# Fitting a nanobody to GrpB

How does a binder grip greasy side chains while also satisfying the charges beside them? This site on GrpB, a protein from Bacillota, poses that problem, with strands and helices rich in leucine, isoleucine and valine alongside acidic and basic residues.

Target sequence: MPGLCAKPIIDILLVVKDSADESAYVPDLEEDGYTLRIREPDWFQHRLFKGPDTDINLHVFSKGSSEIDRMLRFRNWLRINHSDRDKYANVKRNLAHRKWKHVQDYADAKGSIVQEIMGRANVVNEKKG

Starting nanobody: QVQLVESGGGLVQAGGSLRLSCAVSGRTDDDFAMGWFRQAPGKEREFVATIVGIVGIKLYADSVKGRFTISRDTAKNMVFLQMNSLKIEDTALYYCAVHDEIFYVDFEDEDEYDYWGQGTQVTVSS

In silico complex, binder last:
Amino acid sequence: MPGLCAKPIIDILLVVKDSADESAYVPDLEEDGYTLRIREPDWFQHRLFKGPDTDINLHVFSKGSSEIDRMLRFRNWLRINHSDRDKYANVKRNLAHRKWKHVQDYADAKGSIVQEIMGRANVVNEKKG
Amino acid sequence: QVQLVESGGGLVQAGGSLRLSCAVSGRTDDDFAMGWFRQAPGKEREFVATIVGIVGIKLYADSVKGRFTISRDTAKNMVFLQMNSLKIEDTALYYCAVHDEIFYVDFEDEDEYDYWGQGTQVTVSS
Repeated sequence: MPGLCAKPIIDILLVVKDSADESAYVPDLEEDGYTLRIREPDWFQHRLFKGPDTDINLHVFSKGSSEIDRMLRFRNWLRINHSDRDKYANVKRNLAHRKWKHVQDYADAKGSIVQEIMGRANVVNEKKG
Repeated sequence: QVQLVESGGGLVQAGGSLRLSCAVSGRTDDDFAMGWFRQAPGKEREFVATIVGIVGIKLYADSVKGRFTISRDTAKNMVFLQMNSLKIEDTALYYCAVHDEIFYVDFEDEDEYDYWGQGTQVTVSS
């Protein structure tokens, strides 16, 4: 039984012109050691790649997808909201100290704080709007 | 704080090669994305290539695929653009730029890039 910490999963959002046009970007990603693992044409033409040596989930969407807008709102919120940025950083630090049997469990736990923060970001933006 | 200095431009005959360099100061990690953009006289600035730090992803504009190669020397905190099989259409002022986040990359959108160099001229003659 290993006594080592579980590796974190790094989720990256990559925006391309048209994710359904795989010939435009897949060969470049494969050259860099990424492997296409999931193709979801019925959900924003999503593609997921796994990285070579790091546990990286690379999510690919087309420019203009509403899923991209959600993730960019998260980034932009953290740039202006120091309380939530510190909260996110503290949650990530606490998760990094825990022992994880499965890396997916780490990713799911991180998803919870992202969802909470997005709830606040959406409410504030509607009040401004 | 973050400063970018391009070098390696010059005059080259069509079919030749050049290697552009971008020295990055003010950061010593690899959690940023670096892009190369170019602007020909009278035209809008356009995306050329990007490399995403620790993730190692490299993406290219269609017009340069197979001819240009982006690379990074993490120890020297430098990014390079190797340009082979140069065409007259590649004549432009080339800028390096840095996107300060690594997990949300719209690499063709120049508005995503936080810091820019002054540019280095590449002139391709017939």

Every structure and outcome here comes from computation, with no affinity measured. Numbering runs sequentially along each chain, without an antibody scheme. The nanobody meets GrpB through its CDR2 and CDR3 loops, and each candidate mutates the baseline, meaning the best nanobody so far.

## Candidate 1

In CDR3, Ile102 grazes target Ile12, and Phe103 forms a backbone hydrogen bond with target Leu13. What effect do Ile102 to Met and Phe103 to Tyr have?

Predicted binding suffers, and the baseline stays. The nanobody can no longer be placed reliably. Both mutations are chemically mild, and the contacts do not explain the loss.

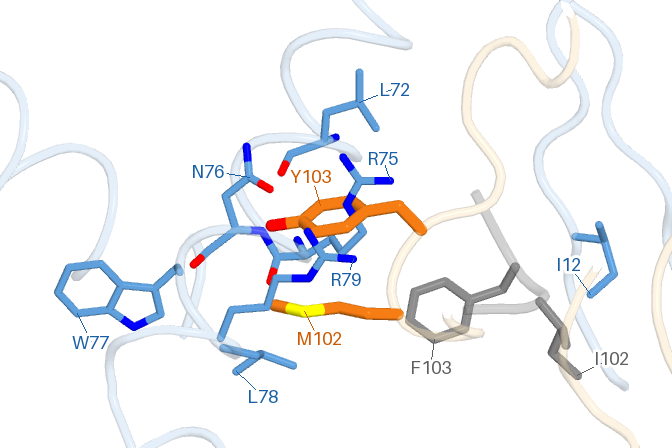
Phe103 to Tyr and Ile102 to Met are overlaid on the baseline pose near target Ile12 and Arg75, with old side chains gray, new ones orange and target residues blue. Here and below, any dashes link polar atoms that lie close in one sampled model; the text goes by what most predictions agree on, which may be fewer bonds.

## Candidate 2

CDR2's Ile57 rests against target Leu29, Tyr34 and Leu58. In CDR3, His99 and Ile102 brush target Arg75 and Ile12 respectively, while Asp106 touches target Val15 and pairs with target Lys63. Do Ile57 to Phe, His99 to Leu, Ile102 to Tyr and Asp106 to Tyr strengthen or weaken the complex?

They weaken the modelled complex and are dropped. Its geometry is uncertain, but losing Asp106's salt bridge or crowding position 57 could be responsible.

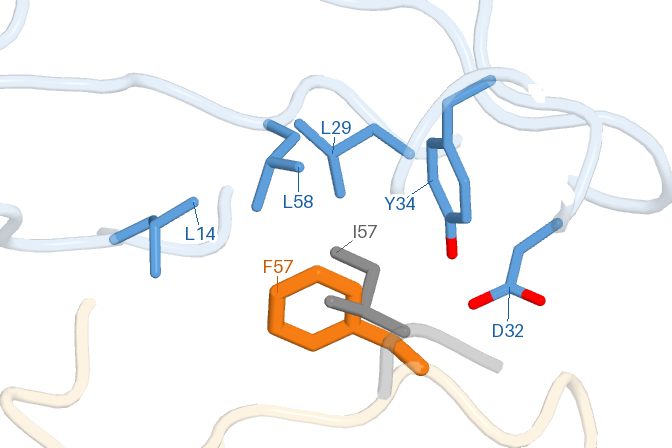
Ile57 to Phe is shown with target Leu29, Tyr34 and Leu58.

## Candidate 3

CDR2's Val55 nestles among target Ile12, Tyr34 and Ile56, with a backbone hydrogen bond to that tyrosine. CDR3's Glu101 lies against target Arg79. With Val55 to Phe and Glu101 to Trp, would the nanobody hold more firmly?

No, less firmly by prediction, so neither is kept. No dependable arrangement emerges. The rings may be too bulky, and tryptophan gives up a negative charge near arginine.

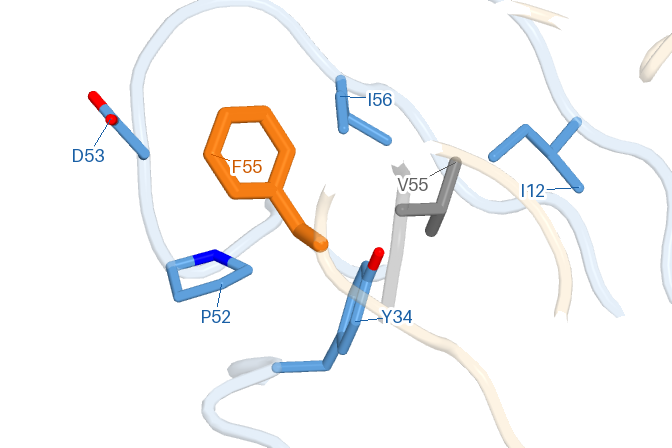
Val55 to Phe is shown with target Ile12, Tyr34 and Ile56.

## Candidate 4

In CDR3, Tyr104 contacts target Leu13, Met71, Leu72, Phe74 and Arg75, and Val105 skims target Leu13 through Val15. Glu112 and Asp114 pair with target Arg75 and Arg79 respectively. Would you expect Tyr104 to His, Val105 to Thr, Glu112 to Gln and Asp114 to Glu to help?

No, they are predicted to hinder engagement and are discarded. The binding mode is unresolved. More polar residues plausibly suit this oily patch poorly, and glutamine cannot form a salt bridge.

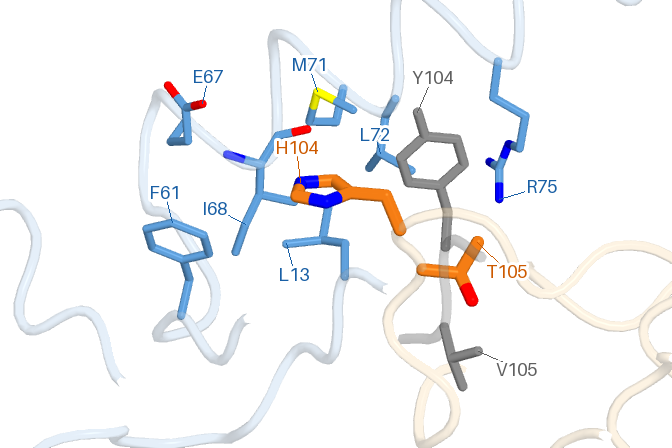
Tyr104 to His and Val105 to Thr are overlaid on the baseline pose near target Leu13, Met71, Leu72 and Arg75.

## Candidate 5

In CDR3, Asp100 has no lasting partner, Ile102 grazes target Ile12, Phe103 bonds to target Leu13's backbone, and Phe107 leans on target Leu14. Do Asp100 to Phe, Ile102 to Met, Phe103 to Tyr and Phe107 to Tyr hurt or help?

They hurt predicted binding, leaving the starting nanobody as the baseline. With no trustworthy placement to inspect, the cause is unclear.

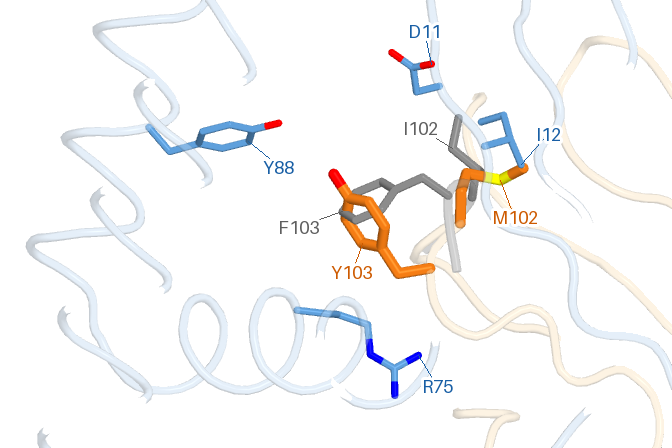
Phe103 to Tyr and Ile102 to Met are overlaid on the baseline pose near target Asp11, Ile12 and Arg75.

## Candidate 6

CDR2's Gly56 just reaches target Asp32, and Phe107 leans on target Leu14. Would the nanobody bind better or worse after Gly56 to Asn and Phe107 to Tyr?

Better, according to the model, and both enter the baseline. Asn56 remains marginal, while Tyr107 covers target Leu14 and Val16. Elsewhere, the nanobody's Lys58 and Glu101 gain salt bridges to target Asp32 and Arg75 respectively, and its Tyr104 trades target Met71 for Val15. The interface seems to settle more favorably, though neither mutation can claim sole credit.

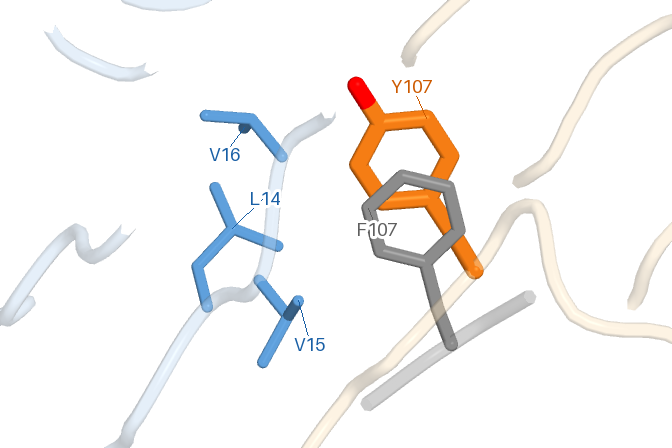
Phe107 to Tyr is shown with target Leu14, Val15 and Val16.

## Candidate 7

CDR1's Phe32 makes no regular contact, and Glu101 pairs with target Arg75 and Arg79. Ile102 grazes target Ile12, while Phe103 bonds to target Leu13's backbone and now touches target Arg75. What effect do Phe32 to Tyr, Glu101 to Asp, Ile102 to Met and Phe103 to Tyr have?

Predicted binding improves, and all are carried forward. Tyr32 stays clear of GrpB, Asp101 keeps both salt bridges, and Met102 brushes target Ile10 and Ile12. Tyr103 retains the backbone bond and shifts onto target Ile10. The same mutations at 102 and 103 appear in candidates 1 and 5, so their value apparently depends on the surrounding sequence.

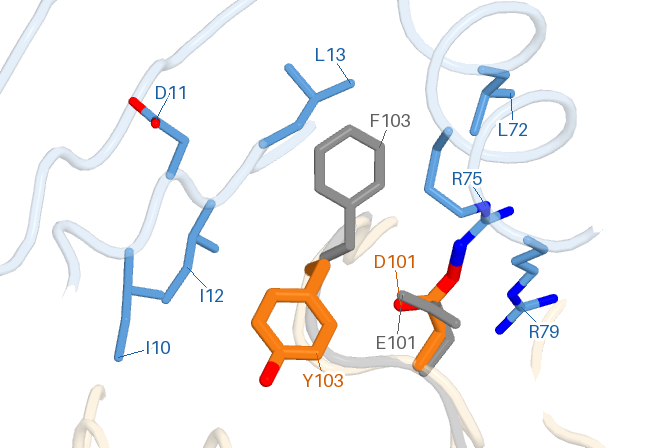
Phe103 to Tyr and Glu101 to Asp are shown with target Ile10, Leu13, Arg75 and Arg79.

## Candidate 8

CDR2's Leu59 sits against target Leu14, while Tyr103 covers target Ile10 and bonds to target Leu13's backbone. Do Leu59 to Arg and Tyr103 to Val strengthen or weaken the complex?

They greatly weaken the predicted complex, and the baseline stands. The nanobody finds no convincing position. Arginine brings charge to a hydrophobic contact, and valine may be too short to replace the ring.

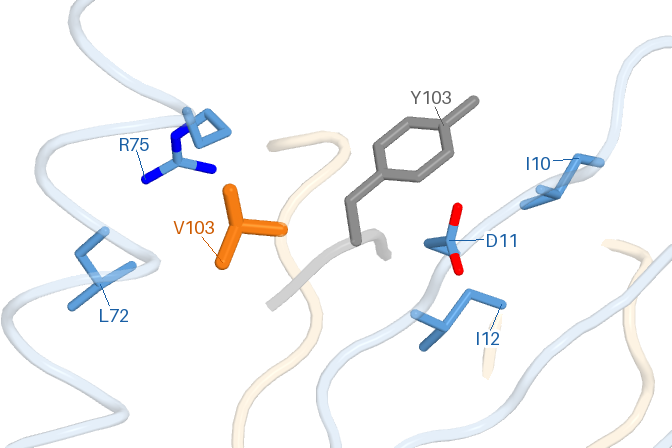
Tyr103 to Val is overlaid on the baseline pose near target Ile10, Asp11 and Ile12.

## Candidate 9

Asp101 pairs with target Arg75 and Arg79, Met102 brushes target Ile10 and Ile12, and Tyr103 engages target Ile10 and Leu13. Tyr104 lies among target Leu13, Val15, Ile68 and Leu72. With Asp101 to Arg, Met102 to Arg, Tyr103 to Asp and Tyr104 to Asn, would the nanobody hold more firmly?

No, far less firmly in the model, so all are rejected. The pose is undetermined, but arginine at 101 would face like charges, and small polar groups probably replace the rings poorly.

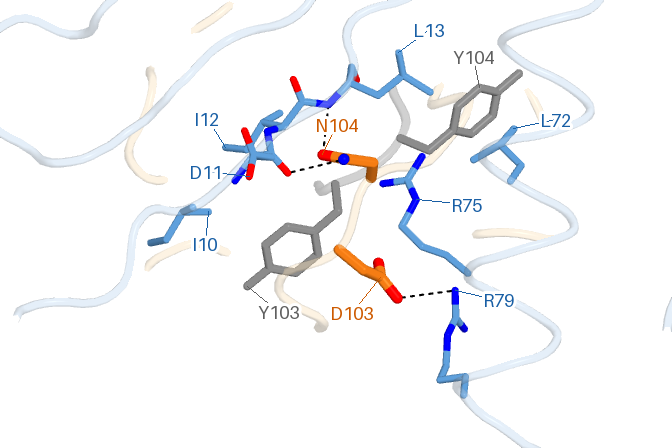
Tyr104 to Asn and Tyr103 to Asp are shown with target Ile10, Leu13, Leu72 and Arg75.

## Candidate 10

Asn56 lightly touches target Asp32, and Tyr103 holds its contacts with target Ile10 and Leu13. Would you expect Asn56 to Thr and Tyr103 to Pro to help?

No, computed engagement falls sharply, and neither is kept. No reliable fit is found. Proline is the likelier culprit, since it lacks both the ring's broad surface and the backbone NH that helps strands pair.

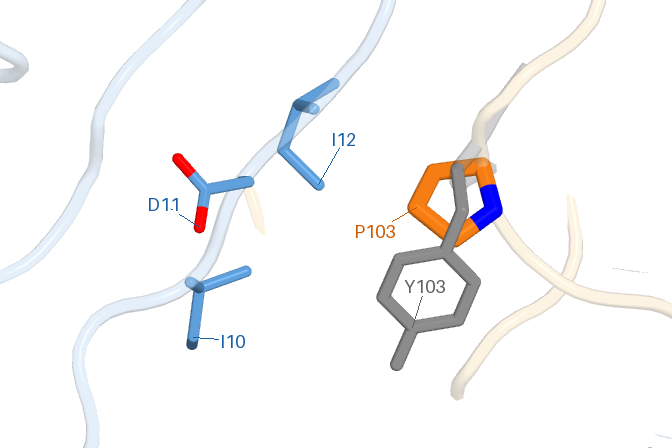
Tyr103 to Pro is shown with target Ile10, Asp11 and Ile12.

## Candidate 11

Val52 and Ile54 in CDR2, and Asp100 and Asp111 in CDR3, have no consistent target contacts. Do Val52 to Ile, Ile54 to Lys, Asp100 to Glu and Asp111 to Asn hurt or help?

They help predicted binding and join the baseline. None of the new residues engages GrpB, although the nanobody's Leu59 now reaches target Asp28. An indirect effect on loop shape is possible, but the contacts reveal little.

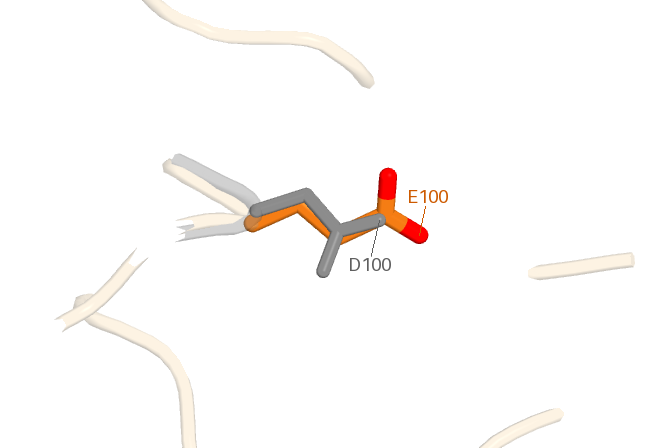
Asp100 to Glu is shown with no target residue near enough to draw.

## Candidate 12

Asp101 now pairs with target Arg75 alone, and Tyr104 lies among target Leu13, Val15, Ile68 and Leu72. Would the nanobody bind better or worse after Asp101 to Gly and Tyr104 to Thr?

Much worse, the prediction suggests, so the baseline remains. Gly101 has no partner, Thr104 only skims target Leu13 through Val15, and the neighboring Val105 loses its packing on target Leu14. Removing a salt bridge and a hydrophobic anchor together probably accounts for the decline.

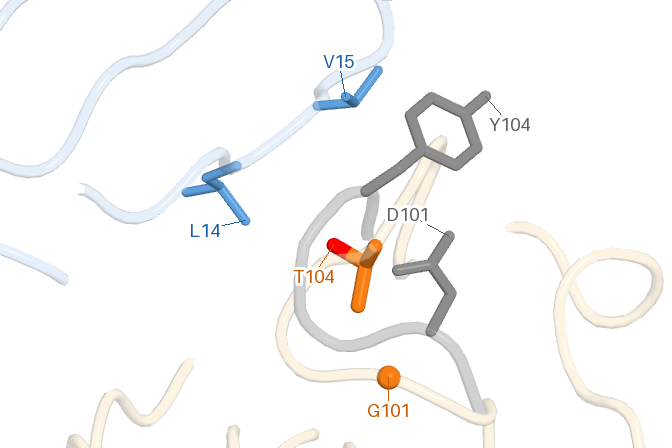
Tyr104 to Thr and Asp101 to Gly are shown near target Leu14 and Val15, with the baseline overlaid on the new pose.

## Candidate 13

Val55 engages target Ile12, Tyr34 and Ile56, while Ile57 meets target Leu29, Tyr34 and Leu58. Leu59 touches target Leu14, Asp28 and Leu29, and Asp101 pairs with target Arg75. What effect do Val55 to Gly, Ile57 to Arg, Leu59 to Tyr and Asp101 to Ser have?

Predicted binding suffers badly, and all are dropped. The docking is too uncertain to read, but these mutations likely disrupt CDR2's aliphatic face while removing a salt bridge from CDR3.

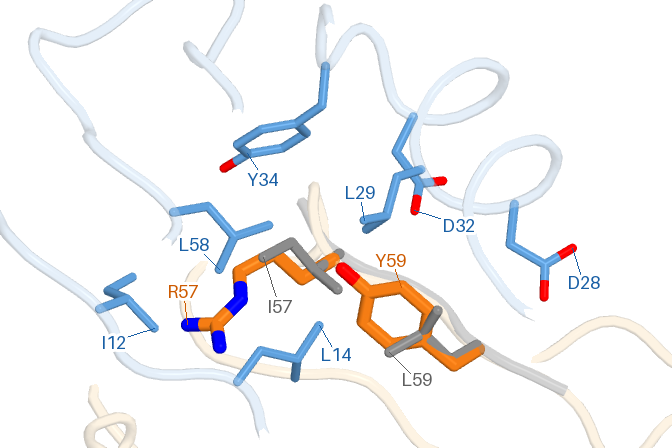
Leu59 to Tyr and Ile57 to Arg are overlaid on the baseline pose near target Leu14, Leu29, Tyr34 and Leu58.

## Candidate 14

CDR2's Lys58 holds target Asp32 through a salt bridge and a backbone hydrogen bond. Leu59 touches target Leu14, Asp28 and Leu29, Asp101 pairs with target Arg75, and Tyr104 fills its hydrophobic patch. Do Lys58 to His, Leu59 to Ile, Asp101 to Glu and Tyr104 to Phe strengthen or weaken the complex?

They do neither in the model, and the baseline is retained. His58 swaps the salt bridge for a hydrogen bond, and Ile59 keeps only target Leu14. Glu101 and Phe104 preserve their predecessors' contacts, suggesting that the charge and the ring matter more than the acid's length or tyrosine's hydroxyl.

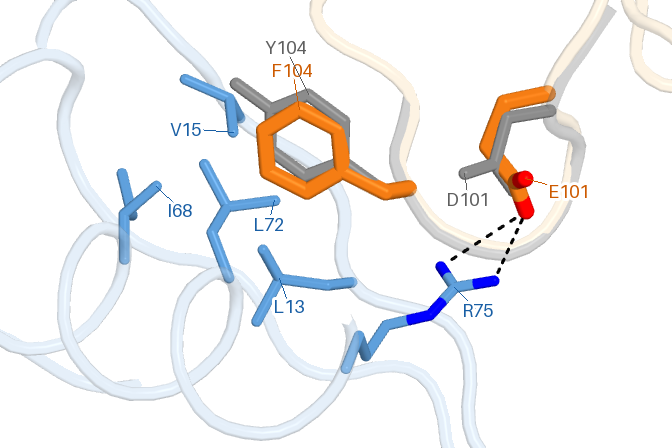
Tyr104 to Phe and Asp101 to Glu are shown with target Leu13, Val15, Ile68, Leu72 and Arg75.

## Candidate 15

CDR1's Ala33 and Met34, CDR2's Gly53 and CDR3's His99 make no sustained contact with GrpB. With Ala33 to Val, Met34 to Val, Gly53 to Val and His99 to Lys, would the nanobody hold more firmly?

Yes, more firmly by prediction, and all are adopted. The new residues also stay off the target, and the nanobody's Tyr60 loses a backbone hydrogen bond to target Asp28. The contacts leave the gain unexplained.

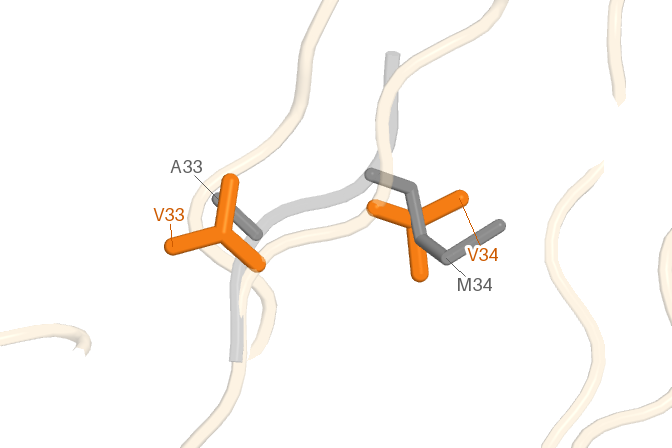
Ala33 to Val and Met34 to Val are shown with no target residue near enough to draw.

## What the target wants

The best design is candidate 15, which also carries the mutations of candidates 6, 7 and 11. Its predicted binding is far better than the starting nanobody's, though confidence in the interface is only moderate.

Final nanobody: QVQLVESGGGLVQAGGSLRLSCAVSGRTDDDYVVGWFRQAPGKEREFVATIIVKVNIKLYADSVKGRFTISRDTAKNMVFLQMNSLKIEDTALYYCAVKEDMYYVDYEDENEYDYWGQGTQVTVSS

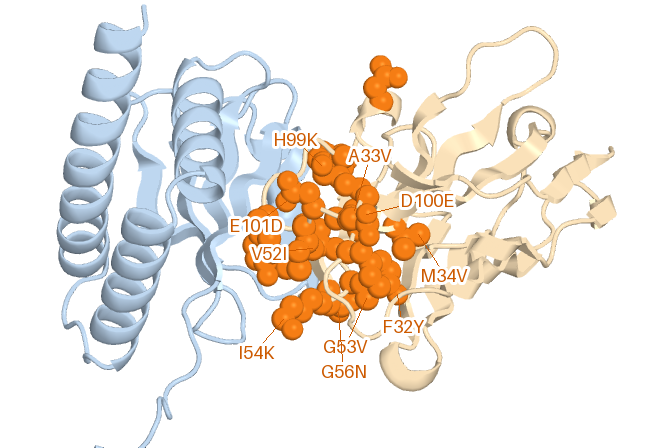
The final complex has GrpB in pale blue, the nanobody in pale orange and mutated side chains as orange spheres.

The predictions favor a CDR3 that runs along GrpB's strand, with Tyr103 and Val105 making backbone hydrogen bonds to target Leu13 and, for Val105, target Val15. They favor aromatic rings at nanobody positions 103, 104 and 107, covering target Ile10, the Leu13, Val15, Ile68 and Leu72 patch, and Leu14 with Val16, respectively. In CDR2, they favor aliphatic side chains at 55, 57 and 59, against target Ile12, Tyr34, Leu58 and Leu14.

Complementary charges surround this core. The nanobody offers an acid at 101 to target Arg75, Asp106 and Asp109 to target Lys63, and Glu108 to target Lys17. Its Lys58 and framework Lys65 pair with target Asp32 and Asp28 respectively.

The models discourage small or strongly polar replacements at 103 and 104, proline at 103, aromatic or charged residues at 55, 57 and 59, and losing the acid at 101. Every candidate combines mutations, so these are patterns across candidates and no single residue's effect is isolated.